Designing a helical minibinder against Elongin-A

This site on Elongin-A, from Pentapetalae, mixes nonpolar side chains with charges of both signs on a largely helical surface. The chemical problem is to cover such a surface while compensating the polar groups that lose their water.

Target sequence: MYVEKRSRNIADKSETRKTPSLVDLCVRTVIDNVRYLGDVGETDSHLLERILPHCTVDQLLHVETSTKGRDLSSVTDKLWKNFYELQFGRESMKIVIERMKLKKVSFRWRQLYEAKLKDVQEAENKAIDRLKQLYKKEDARMFLVL

Starting binder, 77 residues: MILKIIKKRIKELEIMYVQWFLRLDEFEEREKKSKNGDMSEEEKKEVEKEYKKHIKQMEKIGKELKKYQKLYKKEKQ

Modelled complex:
């Protein structure tokens, strides 16, 4: 509750209150319009660290595929790890981390996310197909009784 | 374009390899059962056989991936 609060009349009396820099305003504007981001090859990594966490999965993928000639993984790999944890759970993420250590292999979290999503979707499609086959068998059985 | 087709196949094989890597989860659960003494010697043998088969499949995907990567380099020059 009681924090060391700066009084408006301490330091910098001759200056106005702390105002956002031009860079801060530009970053805010980009964040508000993150859905339009494409090629960010000219943008410094420390700015991307402020901007890209605001992307959805689809927006982040679009940024990475639209950016030619630059590997963004130093900034984005942690974001993909967070997306993996959010979608597939912390326990699944921990198992993958341990296995990569044990097997001495390294995959980017975007690769892990995309592969896991595809695997889950394939399992879901198989389950739907089995239900369709069961309904078809039930219909055929009804015909044979007639 | 042939280069586009080859690159697409490389991406598919990379995803397949990671999928099979992730599927190793199944064998970790079985290994826990083995350590707890919940698994007969016959079951242990069968799990080992399935694991070896899984690893062979991953090796097959890896070989196919290397083949297409080599083909891509040839076609690109």
């Amino acid at each position: 509750m009681y924090v060391e609060k700066r009084s408006r009349n301490i330091a910098d009396k001759s200056e106005t209150r702390k105002t956002p820099s031009l860079v801060d305003l530009c970053v805010r504007t980009v964040i508000d319009n993150v859905r339009y981001l494409g090629d960010v090859g000219e943008t410094d990594s420390h700015l991307l660290e402020r901007i890209l966490p605001h992307c959805t999965v689809d927006q982040l993928l679009h940024v990475e595929t639209s950016t030619k000639g630059r590997d963004l993984s130093s900034v984005t790999d942690k974001l993909w790890k967070n997306f993996y944890e959010l979608q597939f759970g912390r326990e699944s993420m921990k198992i993958v981390i341990e296995r990569m250590k044990l097997k001495k292999v390294s995959f980017r979290w975007r690769q892990l996310y995309e592969a896991k999503l595809k695997d889950v979707q394939e399992a879901e499609n198989k389950a739907i197909d089995r239900l369709k086959q069961l309904y078809k068998k039930e219909d055929a059985r009804m015909f044979l009784v007639l | 374009m042939i280069l586009k087709i080859i690159k697409k196949r490389i991406k598919e094989l990379e995803i397949m390899y990671v999928q099979w890597f992730l599927r190793l989860d199944e064998f970790e659960e079985r290994e826990k059962k083995s350590k707890n003494g919940d698994m007969s010697e016959e079951e242990k043998k069968e799990v080992e056989k399935e694991y070896k088969k899984h690893i062979k499949q991953m090796e097959k995907i890896g070989k196919e991936l290397k083949k297409y990567q080599k083909l891509y380099k040839k076609e690109k020059q």

All structures and binding outcomes here are predictions from assessing modelled interfaces, not measurements. Every mutation lies in the binder's first helix, and each variant is built from and compared with the current lead, initially the starting binder.

1. V18N replaces a valine that rests against target F107, L112 and A115. The modelled interface deteriorates, and no reliable pose emerges. A polar amide is probably ill suited to these nonpolar neighbours, whose side chains offer no hydrogen bonds.

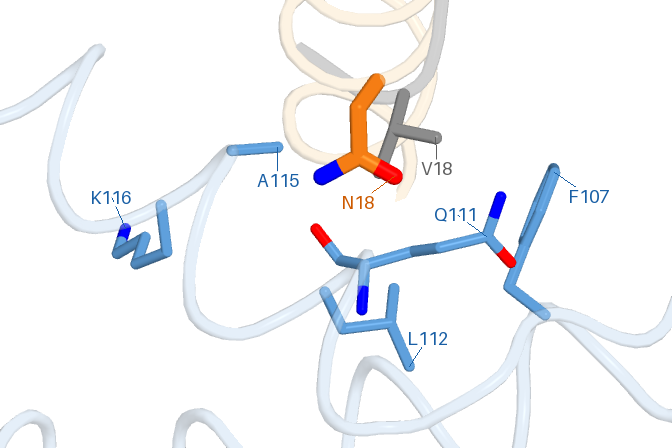
V18N laid onto the earlier pose, with the old side chain gray, the new one orange, and target residues including F107, L112 and A115 blue. These views use one predicted model apiece and draw its polar contacts as dashes; the description keeps to bonds found in a majority of the models.

2. I15V shortens a side chain that only grazes target A115 and K118. The variant scores above the start and becomes the current lead. V15 now sits against A115, and binder L22 gains a backbone hydrogen bond to target R99. The smaller residue may let the helix settle more snugly.

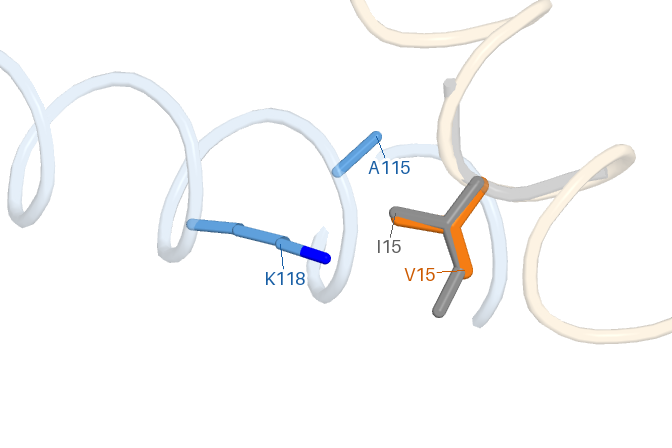
I15V beside target A115 and K118.

3. L22Q and D25Q alter a leucine that contacts target V96, A115, K116 and R99, and an aspartate that forms a salt bridge with R99. The modelled interface deteriorates sharply, leaving the binder's placement uncertain. Lost nonpolar packing and lost charge pairing could both contribute.

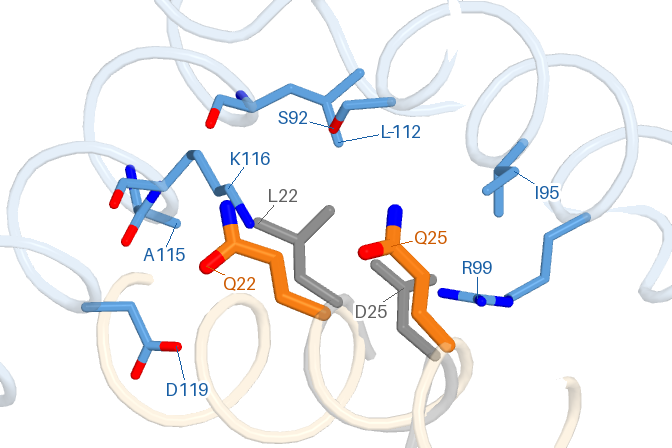
L22Q and D25Q on the earlier pose, near target R99, A115 and K116.

4. Q19K comes with D25P. Binder Q19 lies against target A115 and K118 and hydrogen-bonds to D119 and E122, while binder D25 pairs with target R99. This variant scores far below the current lead and has no dependable pose. The comparison cannot separate the two mutations.

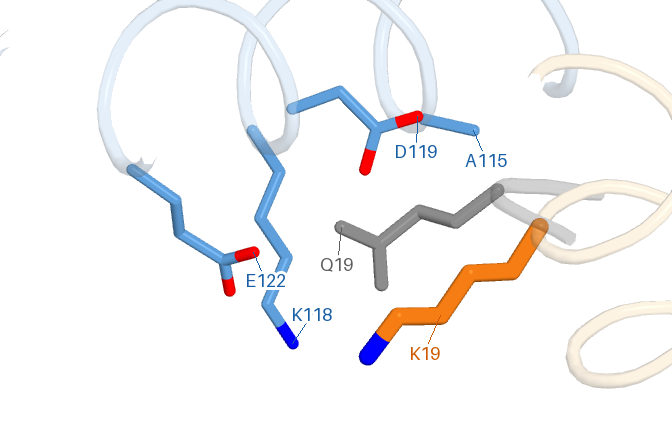
Q19K with target A115, K118, D119 and E122.

5. V18N and Q19K change adjacent residues, the valine touching target F107, Q111, L112 and A115 and the glutamine bonding to target D119 and E122. The modelled interface deteriorates greatly, and no placement is trustworthy. The pair plausibly disturbs nonpolar packing and hydrogen bonding at once.

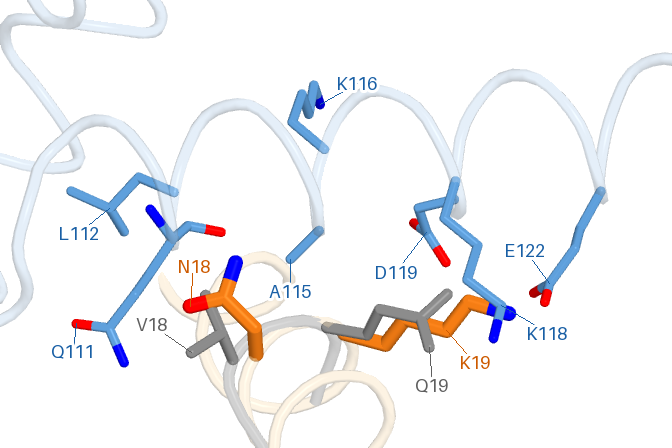
V18N and Q19K on the earlier pose, near target L112, A115, D119 and E122.

6. E28M exchanges a glutamate, salt-bridged to target R99, for neutral methionine. The result falls far below the current lead. M28 still touches R99, and binder F21 gains contact with target K103, but the two contacts that arrived with I15V disappear. Packing against the arginine seems a poor substitute for a negative charge at this position.

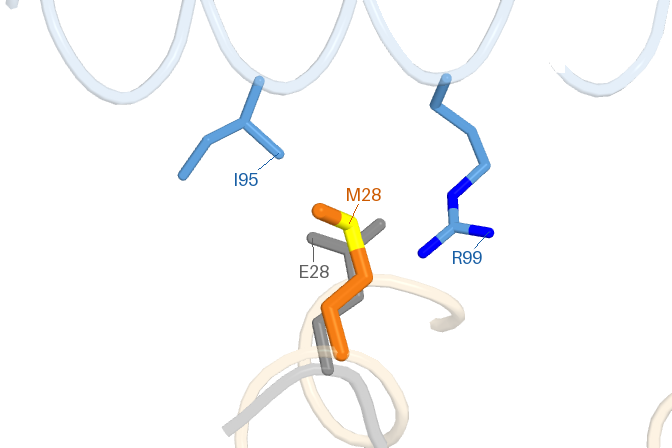
E28M beside target I95 and R99.

7. V15M enlarges the residue on target A115, while F21V shrinks one that contacts target R99, M100, V105 and F107. The variant scores far below the current lead, without a reliable pose. Valine probably cannot span the patch that the ring covers, though crowding by methionine may also matter.

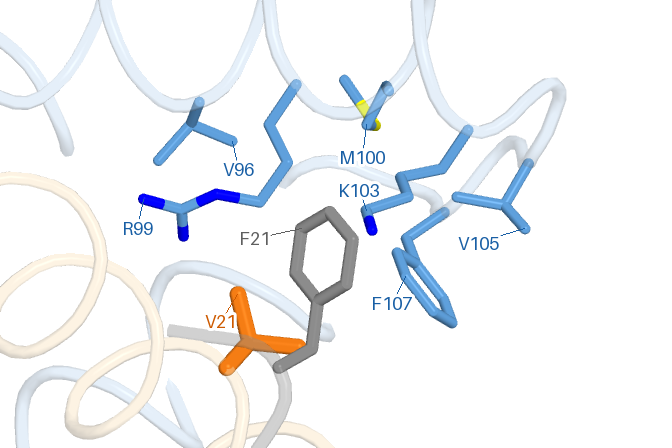
F21V on the earlier pose, among target R99, M100, V105 and F107.

8. V18N, now alone in the V15 background, replaces the valine against target F107, Q111, L112 and A115. Again the modelled interface deteriorates. The binder adopts a different pose, in which N18 merely brushes target D39. This suggests that a nonpolar residue here helps hold the helix at its site.

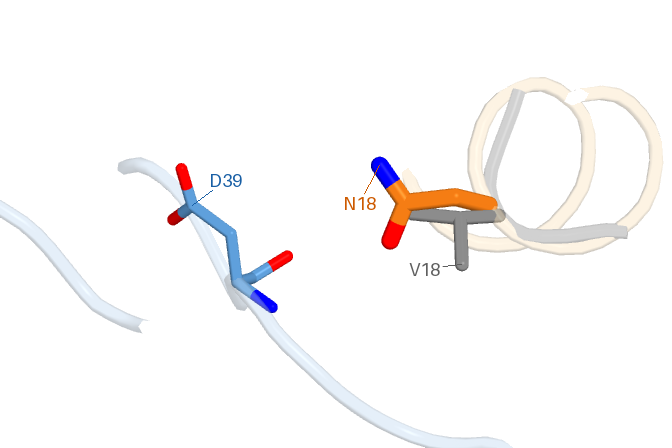
V18N near target D39, with the old binder laid onto the new pose.

9. K4D reverses a charge with no lasting target contact, and F21W enlarges the ring against target R99, M100, V105 and F107. The variant scores about level with the current lead, which is retained. W21 keeps the same partners. Elsewhere, gains such as binder V15 touching target E114 may offset losses such as the hydrogen bond from binder Y51 to target K103.

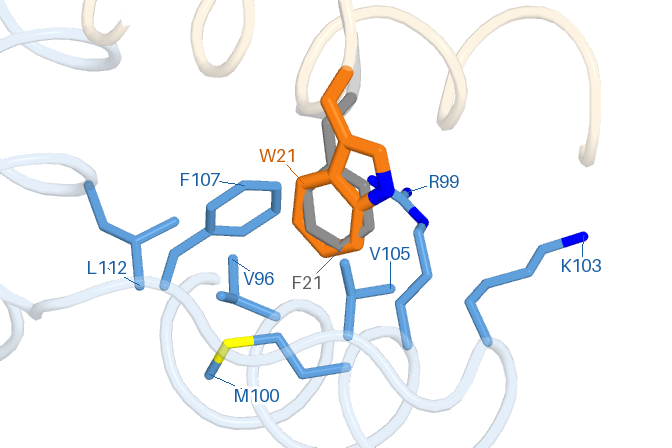
F21W among target R99, M100, K103, V105 and F107.

10. R23Y replaces an arginine that forms salt bridges with target D119 and E122. The modelled interface deteriorates severely, and the tyrosine cannot be placed with confidence. These two carboxylates likely call for a positive partner, which tyrosine cannot supply.

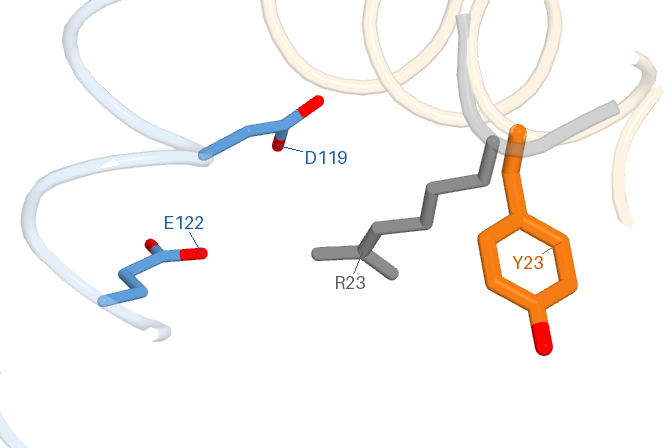
R23Y with target D119 and E122.

11. D25Q by itself swaps the aspartate paired with target R99 for a neutral amide. It scores below the current lead. Q25 lies against target I95 and R99, but binder F21 and L22 lose their backbone hydrogen bonds to R99, and binder Y51 loses its bond to target K103. Glutamine apparently gives up the salt bridge without bringing enough in return.

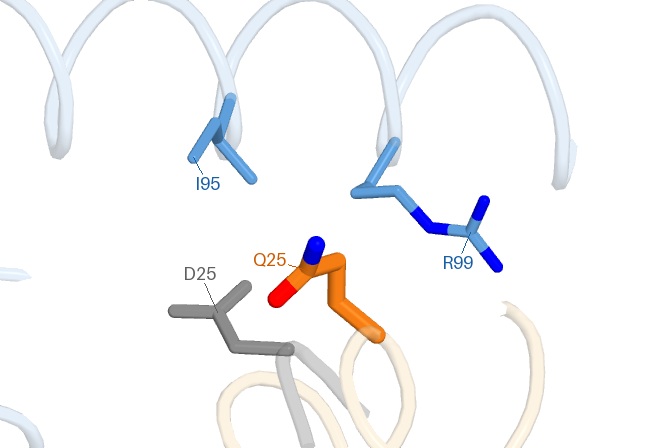
D25Q beside target I95 and R99.

12. Q19K alone replaces the glutamine that touches target A115 and K118 and hydrogen-bonds to D119 and E122. The variant lands far below the current lead, with no convincing pose. Despite the nearby acids, lysine may lack the amide's bonding geometry or be repelled by K118. This mutation could suffice to explain variant 4.

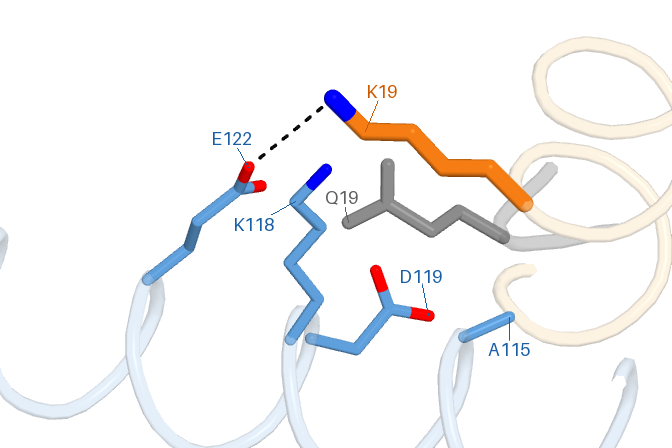
Q19K near target A115, K118, D119 and E122.

13. F21W alone enlarges the ring on target R99, M100, V105 and F107. The modelled interface holds roughly steady, and the current lead stays. W21 additionally reaches target V96, while binder L24 loses contact with R99, among other shifts. The patch seems to accept either aromatic residue.

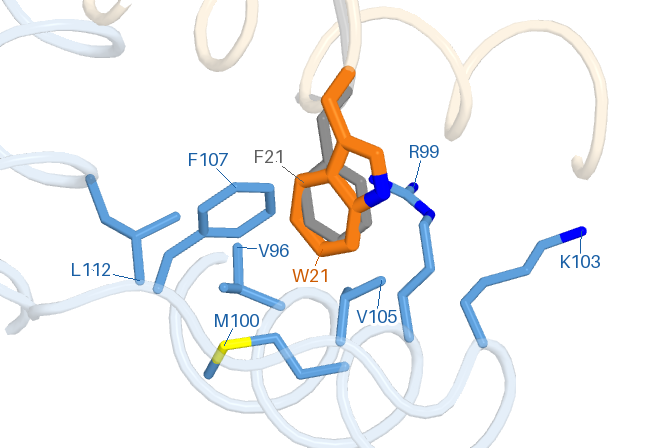
F21W with target V96, R99, M100, V105 and F107.

14. F21W and D25P together change that same ring and the aspartate paired with target R99. The modelled interface improves, and both mutations join V15 in the current lead. W21 keeps the ring's packing but not its backbone hydrogen bond, P25 rests against R99, and binder E28 gains a salt bridge to target K103. Proline often bends a helix, and a small adjustment might allow this new pairing to repay the lost one. Since F21W alone changes little, D25P appears to matter, but whether it needs the tryptophan is untested.

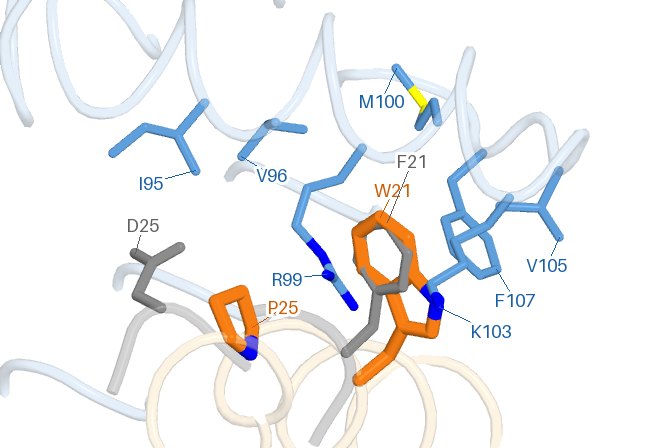
F21W and D25P near target R99, M100, K103 and F107.

15. E14T changes a glutamate that skims target Q111, and Q19H replaces the glutamine that touches target K118 and bonds to D119 and E122. The pair scores far below the current lead and yields no reliable pose. A rigid imidazole may fail to reproduce the amide's bonds, although threonine could share responsibility.

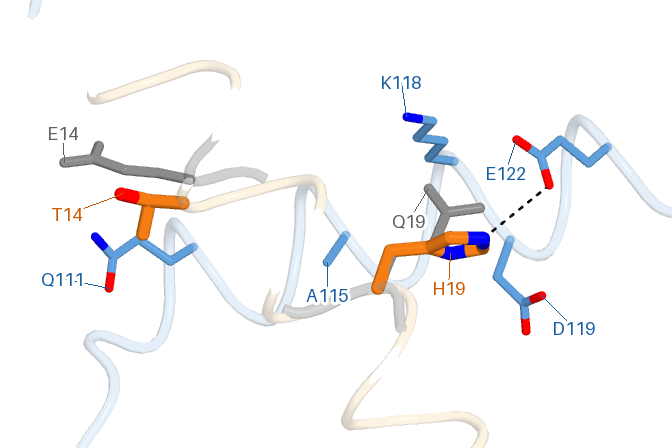
Q19H and E14T with target Q111, K118, D119 and E122.

16. K11D reverses a lysine that has no persistent target contact in the current lead, and E14Q neutralizes the glutamate skimming target Q111. The modelled interface improves, and both are kept. D11 forms a salt bridge with target R110, despite the like charge of target E114 nearby, while Q14 contacts and hydrogen-bonds to Q111. Binder V15 also reaches Q111, and W21 reaches target K103. Either new polar pairing could contribute, as neither is tested alone.

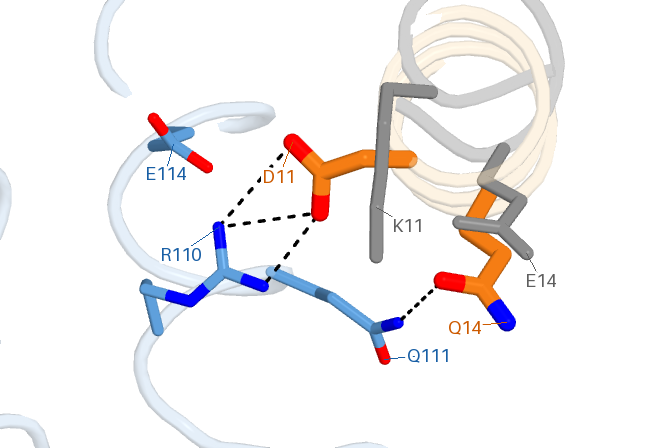
K11D and E14Q with target R110, Q111 and E114.

The best design overall is variant 16, which carries K11D, E14Q, I15V, F21W and D25P. It scores far above the start, and its interface is predicted with confidence.

Final sequence: MILKIIKKRIDELQVMYVQWWLRLPEFEEREKKSKNGDMSEEEKKEVEKEYKKHIKQMEKIGKELKKYQKLYKKEKQ

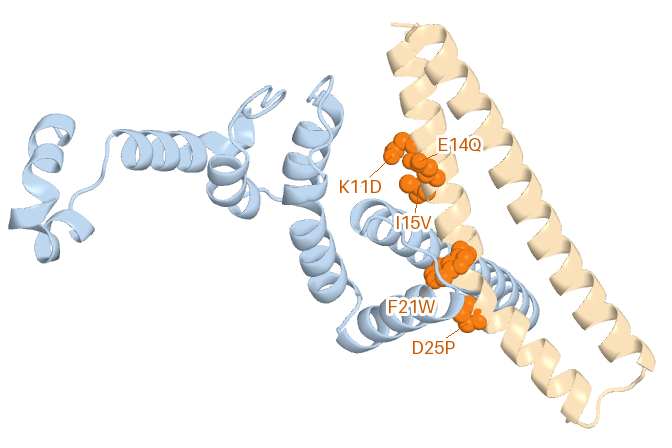
The final complex, with the target pale blue, the binder pale orange and side chains that differ from the start as orange spheres.

Against this target, the predictions favor a helix with a nonpolar centre. Binder V18 sits on target F107, L112 and A115, supported by binder Y17, L22 and a compact V15. Position 21 suits phenylalanine or tryptophan, spanning target M100, V105 and F107.

Around that centre, they favor matched polar partners: glutamine at 19 and arginine at 23 for target D119 and E122, and glutamate at 28 for target R99 and K103. Binder D11 and Q14 are favored as a pair, facing target R110 and Q111. Position 25 suits aspartate or, alongside W21, proline.

The predictions disfavor asparagine at 18, lysine at 19, tyrosine at 23, glutamine at 25 and methionine at 28. A small residue at 21, a polar one at 22 and histidine at 19 also look risky, though that evidence comes only from paired mutations.